# A nanobody interface with a DUF2240 family protein

Target, a DUF2240 family protein from Thermoplasmata: MIEDAKRVIAFVFERLGKRGVSAEDFYLTISMDLRWCSVDKAKRFLRYALDKKLLTSIEGKLFPNFPLDDIEIPFGFRPKVFDEIEVEEDIKDRLVHWIAESTGKSLEEIWREIEKISADKLLNLEVASLLYANQLGLDVSGFVDEVRGYLEGGGTRE

Starting nanobody (VHH): QVQLQESGGGLVQAGGSLRLSCAASGSISSTNFMGWYRQAPGKQRELVAAIFSRGYTDYANSVKGRFTISRDNAANTVYLQMNSLKPEDTAVYYCNVFDITRDGRAYDYWGQGTQVTVSS

In silico complex, binder last:
Amino acid sequence: MIEDAKRVIAFVFERLGKRGVSAEDFYLTISMDLRWCSVDKAKRFLRYALDKKLLTSIEGKLFPNFPLDDIEIPFGFRPKVFDEIEVEEDIKDRLVHWIAESTGKSLEEIWREIEKISADKLLNLEVASLLYANQLGLDVSGFVDEVRGYLEGGGTRE
Amino acid sequence: QVQLQESGGGLVQAGGSLRLSCAASGSISSTNFMGWYRQAPGKQRELVAAIFSRGYTDYANSVKGRFTISRDNAANTVYLQMNSLKPEDTAVYYCNVFDITRDGRAYDYWGQGTQVTVSS
Repeated sequence: MIEDAKRVIAFVFERLGKRGVSAEDFYLTISMDLRWCSVDKAKRFLRYALDKKLLTSIEGKLFPNFPLDDIEIPFGFRPKVFDEIEVEEDIKDRLVHWIAESTGKSLEEIWREIEKISADKLLNLEVASLLYANQLGLDVSGFVDEVRGYLEGGGTRE
Repeated sequence: QVQLQESGGGLVQAGGSLRLSCAASGSISSTNFMGWYRQAPGKQRELVAAIFSRGYTDYANSVKGRFTISRDNAANTVYLQMNSLKPEDTAVYYCNVFDITRDGRAYDYWGQGTQVTVSS
């Protein structure tokens, strides 16, 4: 999944010929020019790439956070990563929004704390999200089985 | 955090028109996307129309030529003009803002939804 995501990014930046690209150019390229995915899936991919630090955002522009020259793009490349990302991002998005609704905390604060837990405990973001919700006293039992099923089904390789 | 206020839904006869609006309050960067999704009973939520900060638009095939999305960047408000309404347009319409903030993370914000009912 990470390797295919890197191929998508490398292809887009090579096509646009720029070191930094706007978010609009990025997801218009993959959704409307290349027609690899819907606009909705392009949003989820961009969020995934930022969360995984494959892209960084600086003053409204996106930059790759890995060497592009090392990326081999097969002839006739058609990425399948968008469907895999959709499942992962859907689970996290639902859990984070549920935490926000349950606590009144902003999404920015919730993500900051989840990232801190993930870094401190060496947990993927899905598990860190469950841990954060549990620390807040929320009943996570309804999400535990869903997250376990995702991880066992070959989601994120981290 | 961004809060979304939707208005303009209601009951209308087939062939009629409605105009939805959604005002976003709070801090939104220049790298945002605004859009309308809808969900009919027993169906999945679907994208109806999207407008990017620089004016590009996208429409579901079922609404092309009938619906027009627009935005007022100064007011952080998105509009959906719905003409020639059909009973199959009956759904809850949700405002969406997708934004990449200064922390470098992307966020989805959703409105509570507004009901549109088109009678035949």

## The site

The site was mostly helical. The binder's CDR2 lay against target Glu24 and a hydrophobic patch formed by Tyr27, Leu28, Met32 and Val39. Binder Phe33, Tyr37, Asn96 and Phe98 surrounded target Lys43, while CDR3 extended across target Arg47 and Leu50 to Trp111 and Glu115. Numbering is sequential along each chain and follows no antibody scheme.

All structures and binding outcomes here were computed, and none was measured in an experiment. A script chose the substitutions, making each variant from the best design so far, called the current lead.

## CDR2 and target Glu24

Carrying S53R+R54K, the binder was predicted to bind about as well as the starting design, which remained the current lead. Binder Ser53 had hydrogen-bonded to target Glu24, including through the backbone, whereas Arg53 only grazed it. Binder Lys54 kept the backbone hydrogen bond and packing that Arg54 had made with Glu24, and added a salt bridge to target Asp25. The gain at one position may have offset the loss at the other.

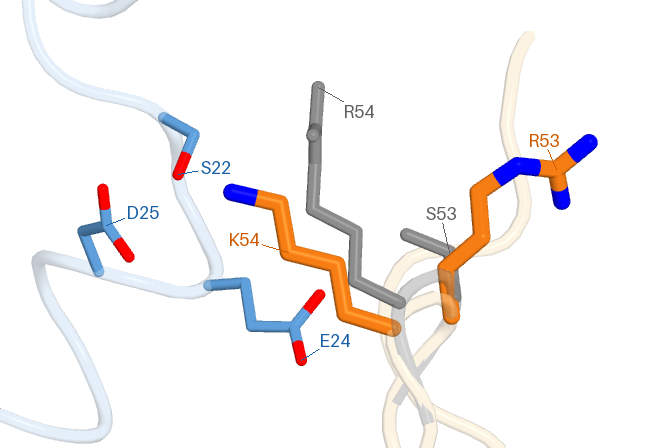
S53R+R54K beside target Ser22, Glu24 and Asp25, with old side chains in gray, new ones in orange and target residues in blue. The close-ups each come from a single predicted structure, whose polar contacts are dashed; a bond that most other predictions lack is treated as absent in the text.

Where S53D was made, predicted affinity fell steeply, and the variant was dropped. No reliable bound structure emerged, so its new contacts were unknown. Aspartate put a negative charge where serine had hydrogen-bonded to target Glu24, making repulsion a plausible cause.

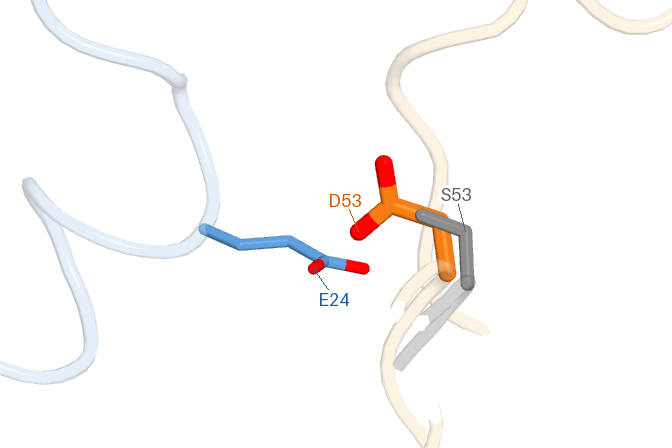
S53D laid onto the earlier design's pose, beside target Glu24.

## The hydrophobic contacts and the CDR3 loop

In this model, F98Y+I100V appeared to leave the binder much worse at binding the target, and it was not kept. In CDR3, Phe98 had rested against target Lys43, and Ile100 against target Leu46 and Leu50. The variant could not be placed with confidence. An added hydroxyl can be costly to bury and a shorter side chain can loosen packing, but the two effects were not separated.

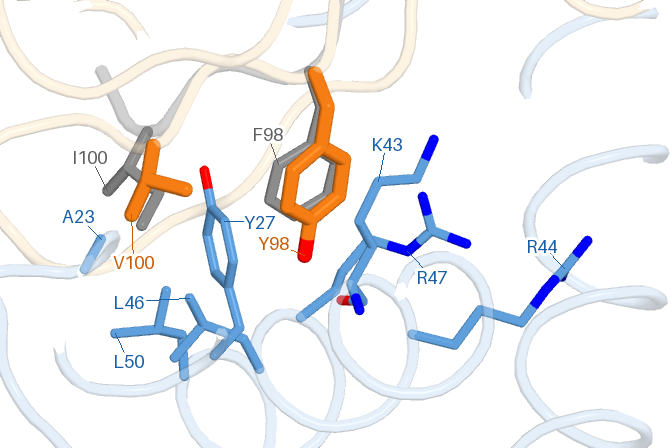
F98Y+I100V laid onto the earlier design's pose, near target Tyr27, Lys43, Leu46 and Leu50.

Relative to the current lead, F52A+F98D was predicted to strongly disfavor complex formation and was discarded. Phe52 in CDR2 had covered target Glu24, Tyr27, Leu28 and Val39, while binder Phe98 had lain against target Lys43. The variant's binding geometry was uncertain. Removing two rings, and replacing one with a charge, may have cost too much nonpolar contact.

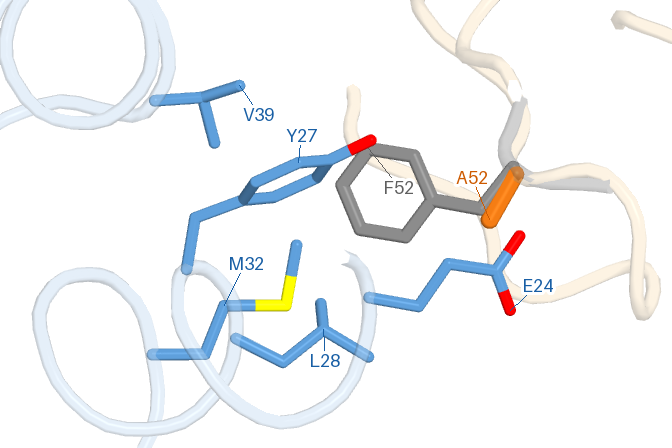
F52A laid onto the earlier design's pose, among target Glu24, Tyr27, Leu28, Met32 and Val39.

With G104L+R105Q+Y109I in CDR3, the binder was expected to be far weaker than the current lead, which stayed in place. Binder Arg105 had formed salt bridges with target Asp51 and Glu115 and leaned on Trp111, whereas binder Gly104 and Tyr109 had made little or no steady contact. No dependable complex was obtained. Neutral glutamine cannot form those salt bridges, a likely cost, though the other substitutions could have contributed.

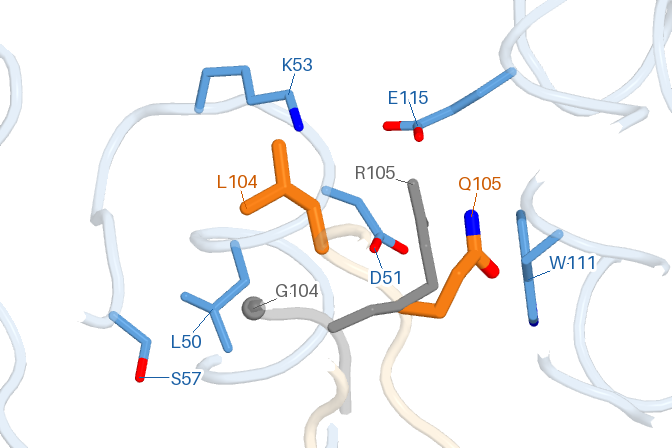
G104L+R105Q laid onto the earlier design's pose, near target Leu50, Asp51, Ser57, Trp111 and Glu115.

Where G104T was made alone, computed affinity climbed, and this variant became the current lead. Binder Gly104 had only brushed target Leu50 and Ser57, while threonine packed against target Thr56 and the strand residue Ser57. A small side chain apparently reached surface that glycine had left unused.

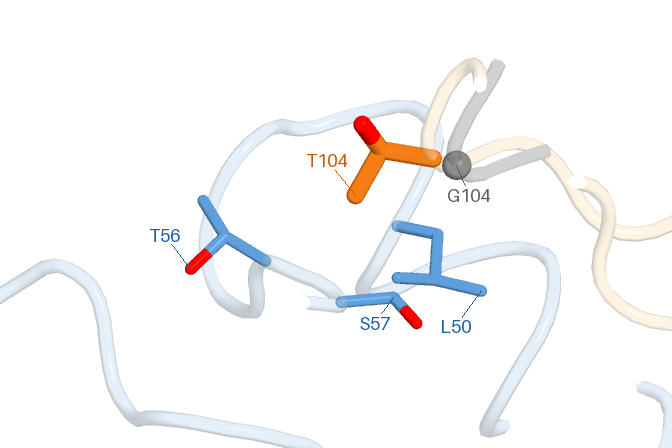
G104T beside target Leu50, Thr56 and Ser57.

## Aromatic contacts across the CDRs

In this model, F52S+R102V+D103R left the binder far less able to bind, and it was set aside. Serine removed the binder's ring from the patch around target Leu28, while binder Arg102 and Asp103 in CDR3 had held no steady target contact. With no trustworthy placement of the variant, lost packing could not be distinguished from effects on the loop's charge or shape.

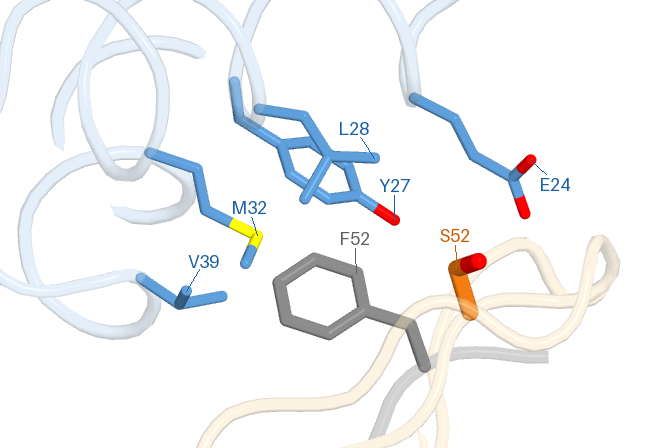
F52S among target Glu24, Tyr27, Leu28, Met32 and Val39.

Compared with the current lead, F33Y+Y107K+D108W seemed to disfavor the modelled complex heavily and was not retained. Phe33 in CDR1 had touched target Tyr27, Val39 and Lys43. In CDR3, Tyr107 had lain against target Glu108 and Trp111, and Asp108 had formed salt bridges with target Lys43 and Arg47, despite sitting near target Asp93. The new arrangement was unresolved, but losing those salt bridges and the tyrosine's packing could explain the decline.

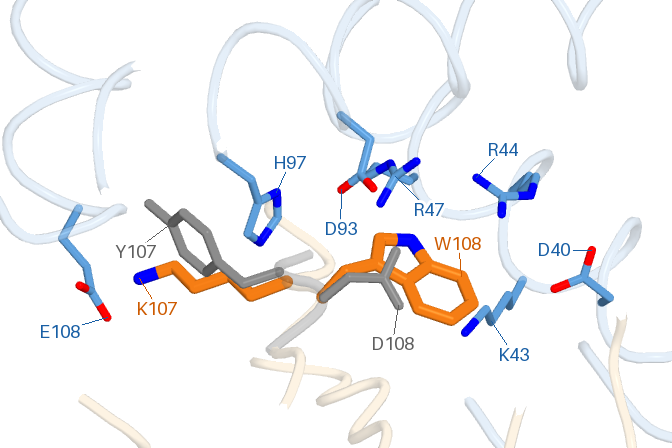
Y107K+D108W laid onto the earlier design's pose, near target Lys43, Arg47, Asp93, His97 and Glu108.

Carrying F33L+F52S, the binder was predicted to be much stronger, and it became the current lead. Binder Leu33 preserved the contacts with target Tyr27, Val39 and Lys43. Binder Ser52 covered less of the patch than phenylalanine had, but still touched target Leu28 and Glu24 and gained a hydrogen bond to the latter. Elsewhere, binder Asp58 gained a hydrogen bond to the backbone of target Val39, binder Phe98 exchanged target Arg47 for Leu46, and binder Ser53 lost its backbone hydrogen bond to Glu24. Two smaller side chains may have let the surfaces settle together, although neither could be credited alone.

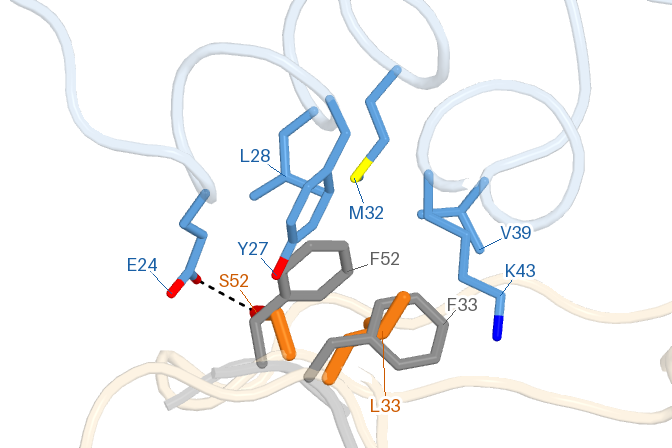
F33L+F52S among target Glu24, Tyr27, Leu28, Val39 and Lys43.

## The target's acidic patches

Where R105I was made, predicted affinity dropped sharply, so the current lead stood. Isoleucine still packed against target Trp111 and Glu115, but the salt bridges to Asp51 and Glu115 disappeared, and binder Tyr56 lost contact with target Met32. This single substitution suggested that nonpolar contact could not replace arginine's charge and reach.

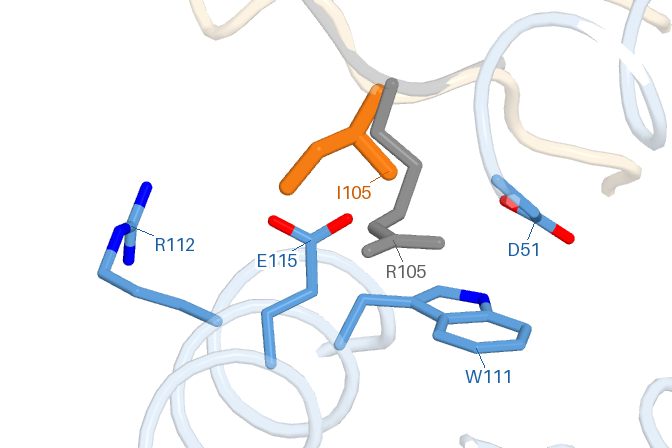
R105I near target Asp51, Trp111, Arg112 and Glu115.

In this model, S53D, now made on the newer lead, again appeared to leave the binder much worse at binding and was rejected. Serine's hydrogen bond to target Glu24 gave way to two negative charges close together, supporting the earlier inference of repulsion. Backbone hydrogen bonds between binder Arg54 and target Glu24, and between binder Asp108 and target His97, were also lost.

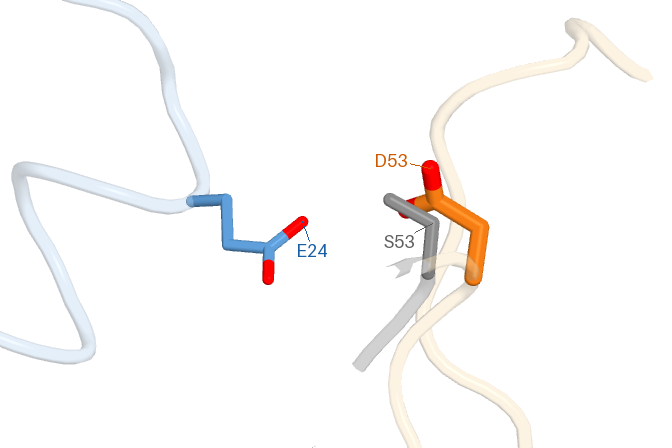
S53D beside target Glu24.

Relative to the current lead, R54Y+Y109K was computed to make complex formation far less favorable and was dropped. In the lead, Arg54 of CDR2 had formed salt bridges with target Glu24 and Asp25. Tyr109 of CDR3 had by then come to rest on target Leu107 and hydrogen-bond to Glu108. The variant gave no reliable complex, and either the missing charge at 54 or the missing ring at 109 could have been responsible.

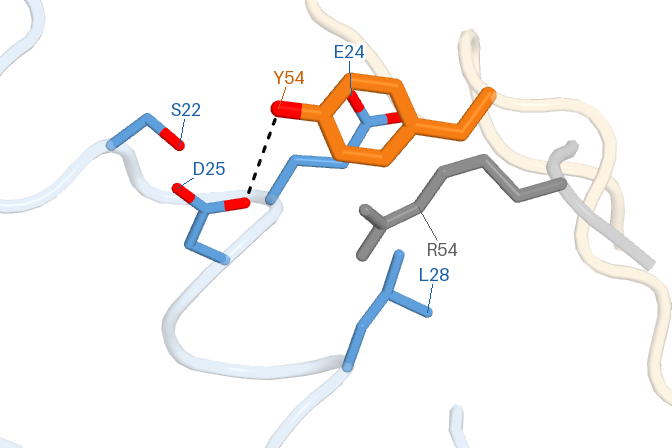
R54Y near target Ser22, Glu24, Asp25 and Leu28.

With T57V+F98Q+R105A, the binder was expected to be much weaker, and the current lead was unchanged. Thr57 in CDR2 had scarcely reached target Met32, but binder Phe98 had contacted target Tyr27, Lys43 and Leu46, and binder Arg105 had bridged target Asp51 and Glu115. The variant's position on the target was uncertain. Its decline was consistent with a need for Arg105, perhaps compounded by the loss of the ring at 98.

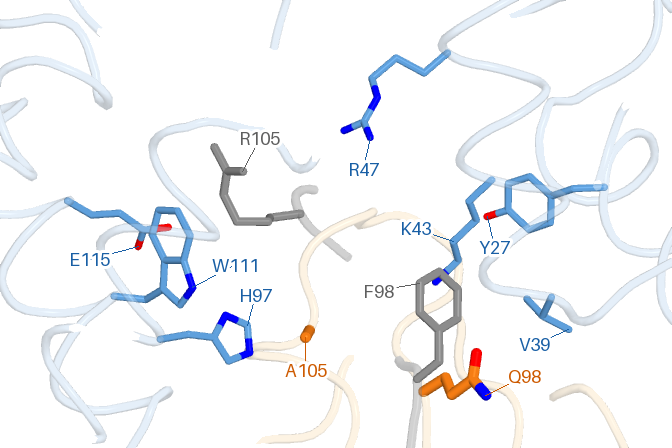
F98Q+R105A near target Tyr27, Lys43, Arg47, Trp111 and Glu115.

Where N32E+R105Y was made, modelled affinity fell a long way, and neither substitution was kept. Position 32 in CDR1 only skimmed target Tyr27 before and after. Binder Tyr105 gave up arginine's salt bridges and its packing on target Trp111 for faint contact with target Leu50 and Lys53. Binder Tyr56, Ile100 and Trp110 also lost their respective contacts with target Met32, Leu50 and Asp93. These changes pointed toward position 105, without excluding a cost from the new charge at 32.

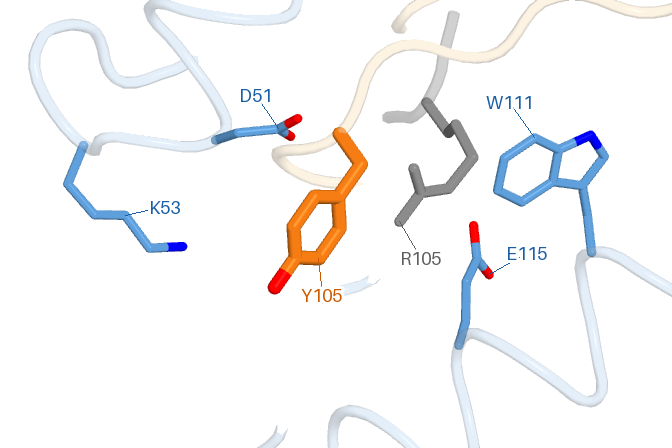
R105Y near target Asp51, Lys53, Trp111 and Glu115.

## CDR3 and target Ser57

In this model, I100V+R102V+T104G appeared to leave the binder better at binding the target, and it became the current lead. Binder Val100 kept contact with target Leu50 and exchanged Leu46 for Ala23. Unlike the arginine before it, binder Val102 engaged the target, through a backbone hydrogen bond to Ser57 and packing against Gly60. Binder position 104 returned to glycine, giving up its packing on Ser57, while binder Ser53 regained its backbone hydrogen bond to target Glu24. The loop may have found another way to hold the strand, but no substitution's share was isolated.

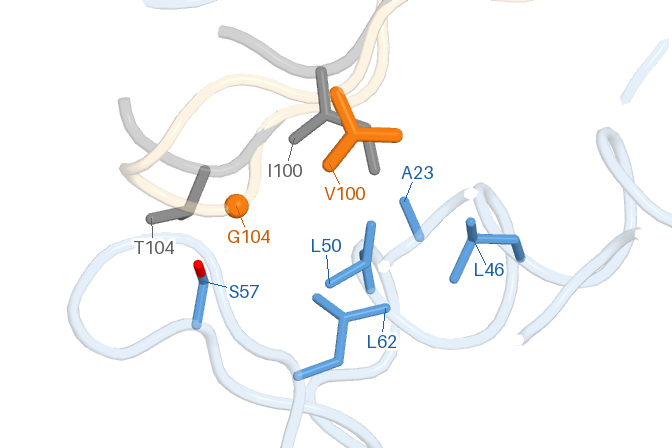
I100V+T104G near target Ala23, Leu46, Leu50, Ser57 and Leu62.

## The whole interface

That variant was the best design overall: QVQLQESGGGLVQAGGSLRLSCAASGSISSTNLMGWYRQAPGKQRELVAAISSRGYTDYANSVKGRFTISRDNAANTVYLQMNSLKPEDTAVYYCNVFDVTVDGRAYDYWGQGTQVTVSS

It carried F33L+F52S+I100V+R102V, with G104T having been adopted and then reversed. It was predicted to bind far better than the starting design, and its interface was modelled with confidence.

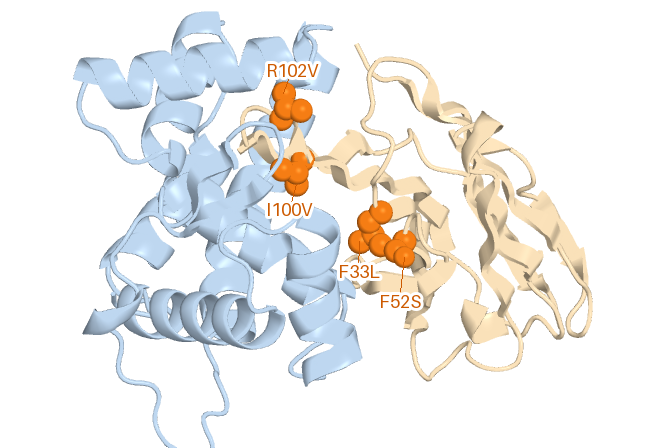
The final complex, with the target in pale blue, the binder in pale orange and side chains that differ from the start as orange spheres.

The predictions favored a binder that complemented the target's acidic patches. That meant arginine at 105 for target Asp51 and Glu115, small hydrogen-bonding serines at 52 and 53 for target Glu24, and a positive side chain at 54. Binder Tyr37, Asn96 and Asp108 supplied polar partners for target Lys43, and Tyr107 and Tyr109 lay around target Leu107 and Glu108, though none of these was tested alone.

For packing, the predictions favored leucine at binder position 33 together with Ser52, a retained phenylalanine at 98, and valines at 100 and 102 with glycine at 104, placing CDR3 against target Leu50 and Ser57. Context mattered, since F52S, I100V and R102V each also appeared in a variant predicted to be far worse. The changes they most consistently disfavored were aspartate at 53, any tested replacement of Arg105, and combinations that removed Phe98.